Mutational analysis of a nanobody designed against a Paenibacillus transcriptional regulator

The target was a BlaI/MecI/CopY family transcriptional regulator from Paenibacillus: MSVKRMYLNEEGLNRFFGSLEAQIMEIIWEHNRITIKEVQSLLDDDLSFNAVMTVMNRLIEKGHLKKATIGKGRARQSYFEPVQSKEEFITEQTKTVTVGLINDYGNLMVNHMVDAMQQADPQLMKLLESRLNEWKKNRHDNH

The starting nanobody, numbered sequentially rather than by an antibody scheme, was: DVQLQASGGGSVQAGGSLRLSCVASQNLADFSLVGWYRQVPGSQRERVALIFDRYLKYAGSVEGRFTISRDNAKNSIYLQMNNLKPEDSAVYYCRALAGQEYWGQGTQVTVSS

Here is the predicted structure of the unmutated complex.
Amino acid sequence: MSVKRMYLNEEGLNRFFGSLEAQIMEIIWEHNRITIKEVQSLLDDDLSFNAVMTVMNRLIEKGHLKKATIGKGRARQSYFEPVQSKEEFITEQTKTVTVGLINDYGNLMVNHMVDAMQQADPQLMKLLESRLNEWKKNRHDNH
Amino acid sequence: DVQLQASGGGSVQAGGSLRLSCVASQNLADFSLVGWYRQVPGSQRERVALIFDRYLKYAGSVEGRFTISRDNAKNSIYLQMNNLKPEDSAVYYCRALAGQEYWGQGTQVTVSS
């Protein structure tokens, strides 16, 4: 599920979520099935049940959480689960942003990516080279 | 109904140790979360330590000094408190959560300087 808004000056999950939403998503991604009261217990801030419930319902409305039920009959219990794993979420967000920028600003985006990779992590340049070589081989081999 | 009986409090000089125990009336394995909280009169109850599944969480002020554990065979939750300080003085409450939350009656810990 793609977010509708990204906070470019923030770090990590705060690029995609407000501070409390990010803390809640981290807890839920760590535990996978969890109740509102369990989330409340794990949060660093002393928040009311209703405050935690409000944020979790907002995350459901945004499509990041879903309610799940375990058990049968009178033993049924309702839990919250992430719609995507943390890895799946990050992969989708990075893909969506990258595709959008390439579609709108292709040549500029390529130049900026190379410049950023050279400054940030030399191993990213090696990864890019490897992926280009694989692409070249696949075009040849598919003939 | 679940009953939690806390014990092990008392008076100790700074630098001393105490071990708190909490015995549950039901199978402790049925609880997703167990923990210890403390309260000083006039303040809100604060989390000291908890176990959720295999995850352990401690208050920063007690990390390295306190150890929470559970023994499902004895239906017991423990808090080993080492290197106690006067600011650790409080009523300590055990907690267990399985859909509903349950609290022990509390046990007083007093640390003199």
């Amino acid at each position: 599920m793609s977010v509708k808004r990204m906070y470019l000056n923030e770090e990590g999950l705060n690029r995609f979520f407000g501070s409390l939403e990010a803390q809640i998503m981290e807890i839920i991604w760590e535990h996978n099935r969890i109740t509102i009261k369990e989330v409340q217990s794990l949060l660093d801030d002393d928040l009311s049940f209703n405050a935690v419930m409000t944020v979790m319902n907002r995350l459901i409305e945004k499509g990041h959480l879903k309610k799940a039920t375990i058990g049968k009959g009178r033993a049924r219990q309702s839990y919250f689960e992430p719609v995507q794993s943390k890895e799946e979420f990050i992969t989708e967000q990075t893909k969506t942003v990258t595709v959008g920028l390439i579609n709108d600003y292709g040549n500029l985006m390529v130049n900026h990516m190379v410049d950023a990779m050279q400054q940030a992590d030399p191993q990213l340049m090696k990864l890019l080279e490897s992926r280009l070589n694989e692409w070249k081989k696949n075009r040849h081999d598919n003939h | 109904d679940v009953q939690l009986q806390a014990s092990g409090g008392g008076s100790v000089q700074a630098g001393g140790s105490l071990r708190l125990s909490c015995v549950a009336s039901q199978n402790l394995a049925d609880f997703s979360l167990v923990g210890w909280y403390r309260q000083v009169p006039g303040s809100q109850r604060e989390r000291v330590a908890l176990i959720f599944d295999r995850y352990l969480k401690y208050a920063g002020s007690v990390e390295g000094r306190f150890t929470i554990s559970r023994d499902n065979a004895k239906n017991s939750i423990y808090l080993q408190m080492n290197n106690l300080k006067p600011e650790d003085s409080a009523v300590y409450y055990c907690r267990a959560l399985a859909g509903q939350e349950y609290w022990g009656q509390g046990t007083q810990v007093t640390v003199s300087s």

All structures and binding effects described here were computed, and none was measured.

The first trial introduced G99V in CDR3, where the binder's Gly99 had no stable contact with the target. The mutation improved predicted binding and was carried forward in the running best. Val99 rested against target Gln77, and the backbone of binder Ala98 gained a hydrogen bond to the same residue. Valine probably supplied contact surface while steadying a flexible loop.

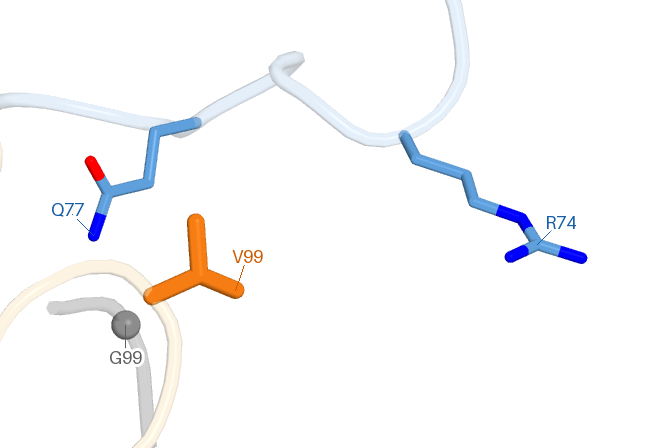
G99V near target Arg74 and Gln77, with the old side chain in gray, the new one in orange and target residues in blue. Only one of the repeated predictions is pictured each time, with dashes for its possible hydrogen bonds; only those that persist from model to model count as bonds in the text.

The second trial combined L33H and E101N. Binder Leu33 had grazed target Ser41, while Glu101 had formed a salt bridge with target Lys37. With these mutations, the binder was predicted to grip the target far less well, and both were discarded. No reliable bound structure emerged, so the loss of the charge pair was only one possible explanation.

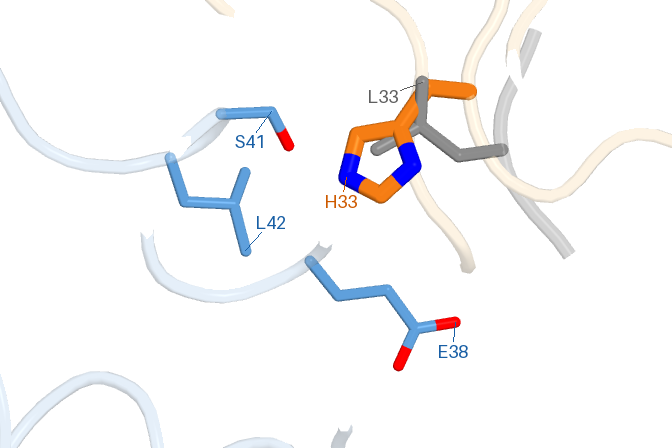
L33H with target Glu38, Ser41 and Leu42.

The third trial paired L33Y, again beside target Ser41, with K57D, which replaced a CDR2 lysine that formed a salt bridge with target Asp44. The result was much poorer predicted binding, and the running best stood. The variant could not be placed with confidence. An aspartate facing Asp44 might have been repelled, although the bulky tyrosine could also have contributed.

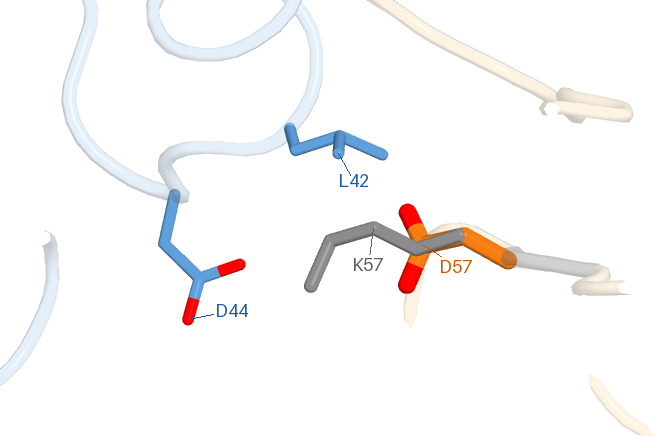
K57D laid onto the earlier design's pose, with target Leu42 and Asp44.

The fourth trial made S32A, L33I and A98F. Binder Ser32 had hydrogen-bonded to target Glu38, Leu33 had brushed target Ser41, and the Ala98 backbone had bonded to target Gln77. The variant was predicted to associate far less readily than the running best and was set aside. Its binding geometry was uncertain, leaving the lost hydroxyl, altered branching and added bulk all as possible causes.

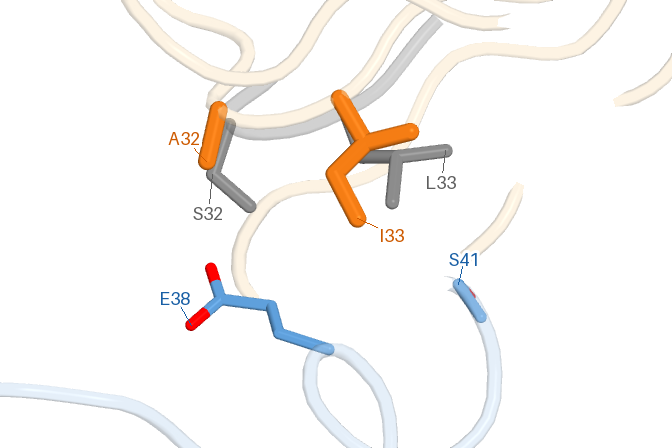
L33I and S32A with target Glu38 and Ser41.

The fifth trial combined F52L and A98G. In CDR2, Phe52 had packed against target His31, Ile34, Glu38 and Leu42, while in CDR3 Ala98 had held its backbone bond to target Gln77. The mutations were expected to leave the binder better able to bind, and both were kept. Leu52 reached the same residues as phenylalanine, Gly98 only skimmed Gln77, and binder Lys57 gained a hydrogen bond to the backbone of target Leu42. The smaller leucine may have let CDR2 settle more closely, but neither mutation was tested alone.

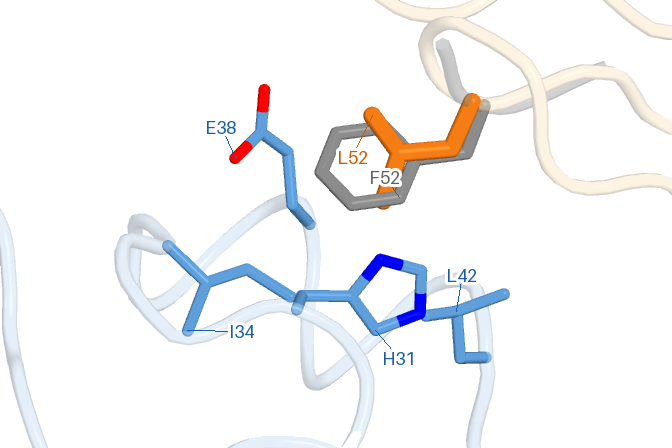
F52L with target His31, Ile34, Glu38 and Leu42.

The sixth trial introduced D53R and L56I in CDR2 and Q100D in CDR3, all at positions without lasting target contacts. Predicted affinity improved, and the variant became the running best. Arg53 formed a salt bridge with target Glu38, whereas Ile56 and Asp100 remained unengaged. Exchanging a negative charge for a positive one near a glutamate was a plausible source of the gain, though it was not isolated.

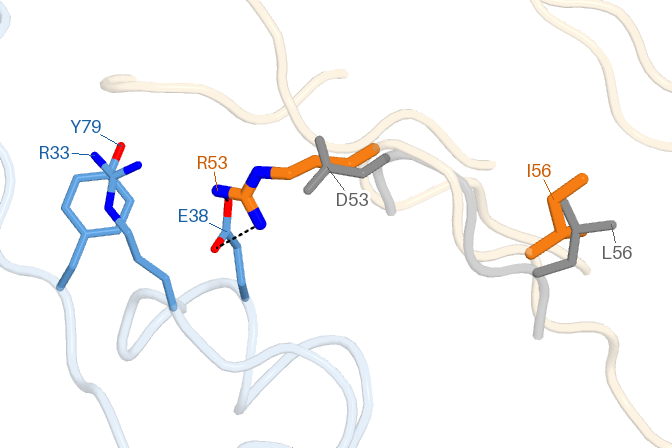
D53R and L56I with target Arg33, Glu38 and Tyr79.

The seventh trial made L50T, replacing a CDR2 leucine that lay against target Ser41 and Leu42. The mutation severely impaired predicted binding and was rejected. Thr50 kept only a glancing contact with Leu42. Shorter and more polar than leucine, threonine probably could not cover this hydrophobic spot on the target helix.

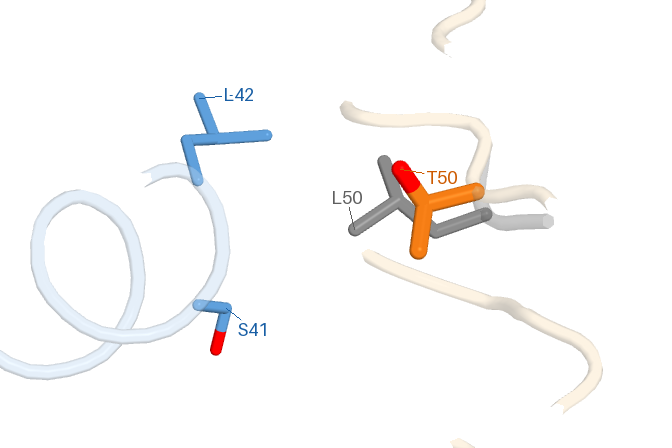
L50T with target Ser41 and Leu42.

The eighth trial combined S32H, K57F and R95H. Binder Ser32 had bonded to target Glu38, and Lys57 to target Asp44 and the Leu42 backbone. Arg95, in CDR3, had hydrogen-bonded to target Ser41 while lying near the like charge of target Lys37. The modelled grip on the target became far weaker, and the mutations were dropped. His32 only brushed target Glu38 and Tyr79, Phe57 and His95 made no stable contacts, and binder Leu50 and Tyr55 lost their packing against Leu42. Removing the polar anchors appeared to loosen the neighbouring hydrophobic contacts too.

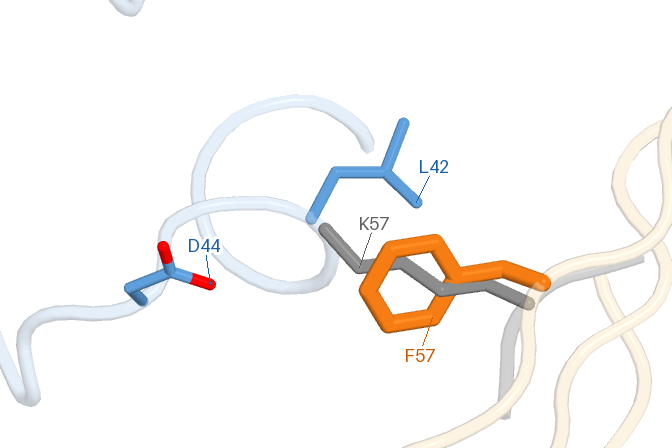
K57F with target Leu42 and Asp44.

The ninth trial paired L52A with L97K. Binder Leu52 had by then been lying against target His31, Glu38 and Leu42, and Leu97 in CDR3 against target Lys37. The outcome was much poorer computed binding, so both leucines stayed. Although no dependable complex was obtained, alanine might have left a cavity, and the new lysine might have been repelled by Lys37.

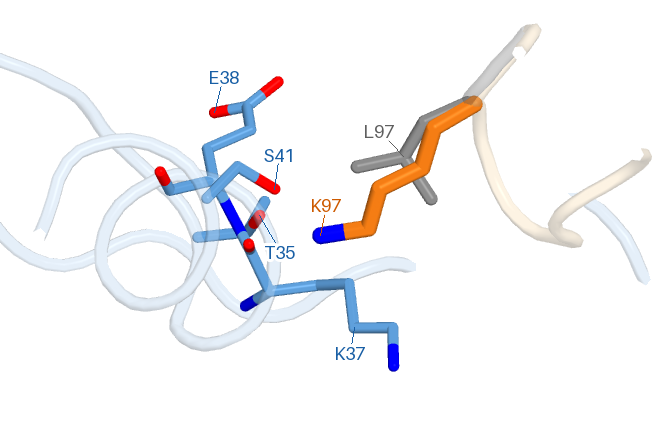
L97K laid onto the earlier design's pose, with target Thr35, Lys37, Glu38 and Ser41.

The tenth trial made S32T and E101V, altering the binder's hydrogen-bond partner for target Glu38 and its salt-bridge partner for target Lys37. This variant was predicted to associate less readily than the running best and was not kept. Thr32 preserved the hydrogen bond, but Val101 had no steady contact. Elsewhere, binder Leu33 packed against target Ser41, and binder Arg95 no longer lay close to Lys37. The missing salt bridge probably outweighed these apparent benefits, although a cost from threonine could not be excluded.

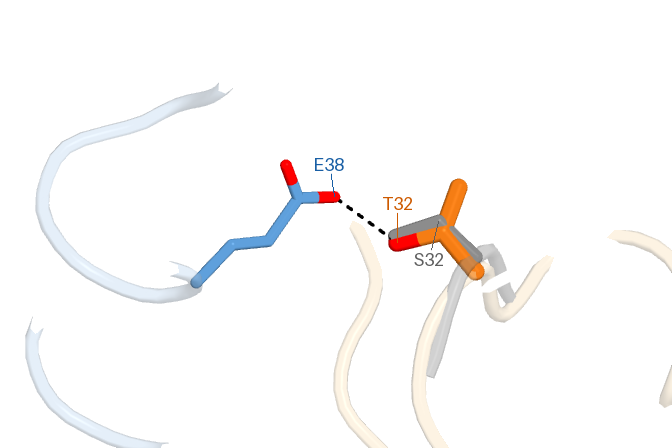
S32T with target Glu38.

The eleventh trial combined Y55Q and L97D. Tyr55 in CDR2 had packed against target His31 and Leu42, and binder Leu97 against target Lys37. The pair was expected to leave the binder far less able to bind and was discarded. No convincing arrangement was found for the complex. Aspartate could in principle have paired with Lys37, but the loss of nonpolar surface at both positions may have mattered more.

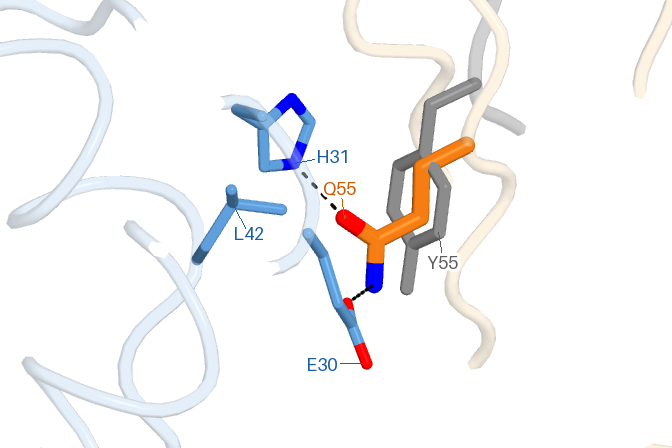
Y55Q with target Glu30, His31 and Leu42.

The twelfth trial introduced L52I, R53N and Y55K in CDR2. Leu52 and Tyr55 had both covered target His31 and Leu42, and Arg53 had paired with target Glu38. Predicted affinity fell sharply, and the running best was retained. Without a trustworthy structure, the effects of altered packing and a lost salt bridge could not be distinguished.

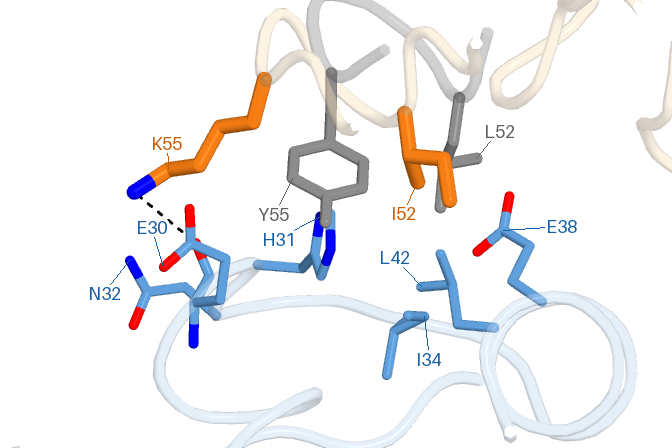
L52I and Y55K with target residues including His31, Ile34, Glu38 and Leu42.

The thirteenth trial made D100Q, restoring the binder's original glutamine where Asp100 had no persistent contact. The mutation hardly moved predicted binding, and Asp100 was retained. Gln100 was equally unengaged, which suggested that the gain in the sixth trial had come from the CDR2 mutations.

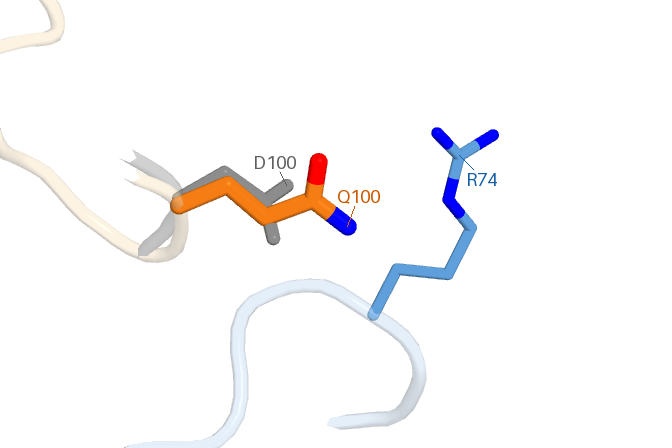
D100Q with target Arg74.

The fourteenth trial paired Y55L with R95L. Binder Tyr55 had lain against target His31 and Leu42, and Arg95 had bonded to target Ser41. With both replaced, the binder was predicted to hold the target far more weakly, and neither mutation was kept. Leu55 contacted target Glu30 and His31 but not Leu42, Leu95 found no stable partner, and binder Leu50 also lost its packing against Leu42. Hydrophobic character apparently did not suffice without the reach and shape of the original side chains.

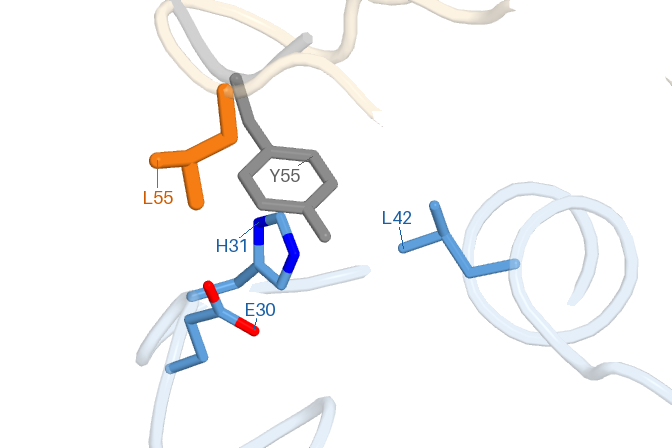
Y55L with target Glu30, His31 and Leu42.

The fifteenth trial made S32N, replacing the CDR1 serine that hydrogen-bonded to target Glu38. On balance, predicted binding was about the same, and serine stayed. Asn32 only grazed target Glu38 and Tyr79, so the hydrogen bond seemed dispensable, perhaps because binder Arg53 also engaged Glu38.

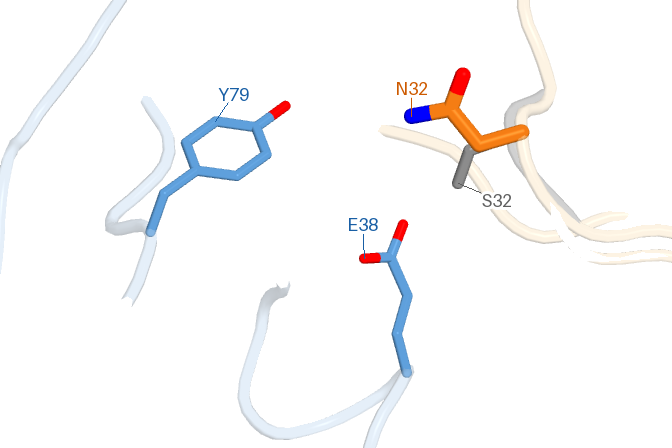
S32N with target Glu38 and Tyr79.

The sixteenth trial tested R95Y, removing the binder arginine that bonded to target Ser41 near target Lys37. The variant was modelled as associating less readily than the running best and was rejected. Tyr95 made only faint contact with those residues. Binder Leu52 gained packing against target Ile34, but Leu50 lost its packing against target Leu42. That loss had accompanied every replacement of Arg95, suggesting that the arginine helped seat the target helix despite the nearby positive charge.

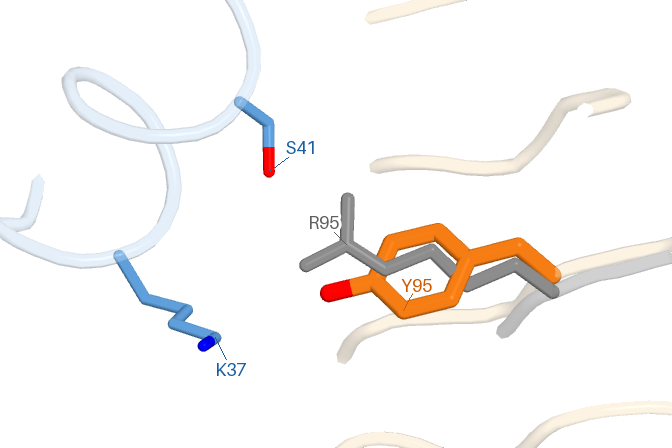
R95Y with target Lys37 and Ser41.

The seventeenth trial combined Y55G, L97V and Y102F. Binder Tyr55 had covered target His31 and Leu42, Leu97 had rested on target Lys37, and Tyr102 had made no steady contact. The mutations were expected to leave the binder much less able to bind and were dropped. The complex could not be modelled reliably, but removing a ring and shortening a leucine at the interface seemed likelier causes than Y102F.

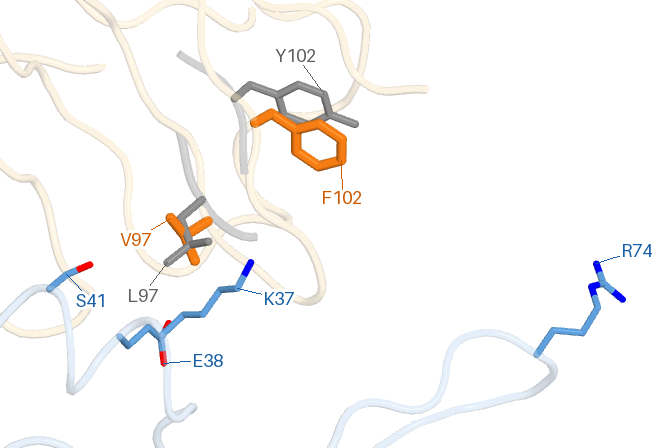
L97V and Y102F with target Lys37, Glu38, Ser41 and Arg74.

The eighteenth trial introduced L52Q, Y55F and D100Y. Binder Leu52 and Tyr55 had shared the patch around target His31 and Leu42, while Asp100 had no stable partner. Computed affinity worsened greatly, and the running best stood. No binding mode was confidently identified. A polar glutamine may have suited the patch poorly, although the other mutations could not be ruled out.

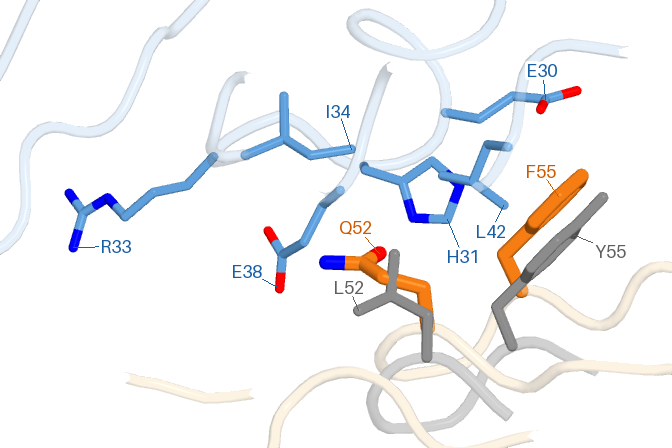
L52Q and Y55F with target residues including His31, Ile34, Glu38 and Leu42.

The best design overall came from the sixth trial and carried F52L, D53R, L56I, A98G, G99V and Q100D. It was predicted to bind far better than the starting nanobody, with moderate confidence in the modelled interface.

Its sequence was: DVQLQASGGGSVQAGGSLRLSCVASQNLADFSLVGWYRQVPGSQRERVALILRRYIKYAGSVEGRFTISRDNAKNSIYLQMNNLKPEDSAVYYCRALGVDEYWGQGTQVTVSS

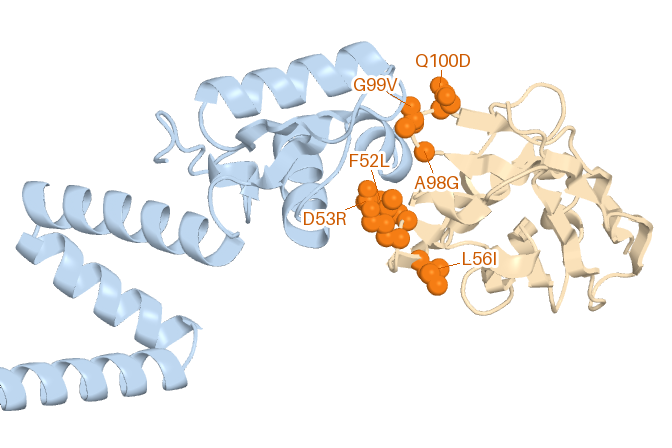
The final complex, with the target in pale blue, the binder in pale orange and side chains that differ from the start as orange spheres.

Taken together, the predictions favored a binder that covered target Leu42 and His31 with substantial hydrophobic side chains: leucine at position 50, leucine or phenylalanine at 52, and tyrosine at 55. Around this patch they favored long, basic side chains, with binder Arg53 facing target Glu38, Lys57 and the unvaried framework residue Arg47 facing target Asp44, and Arg95 bonding to target Ser41. In CDR3, the preferred arrangement placed Leu97 and an acidic Glu101 against target Lys37, a small residue at 98 with its backbone bonded to target Gln77, and Val99 against target Ala75 and Gln77.

Binder positions 32 and 100 tolerated the modest polar substitutions tested singly. The predictions most directly disfavored threonine at 50 and tyrosine at 95. They also argued against replacing Leu33, Tyr55 or Leu97, placing a very small or polar residue at 52, and removing the complementary charges at 57 and 101, although these inferences rested on trials that changed more than one residue at a time.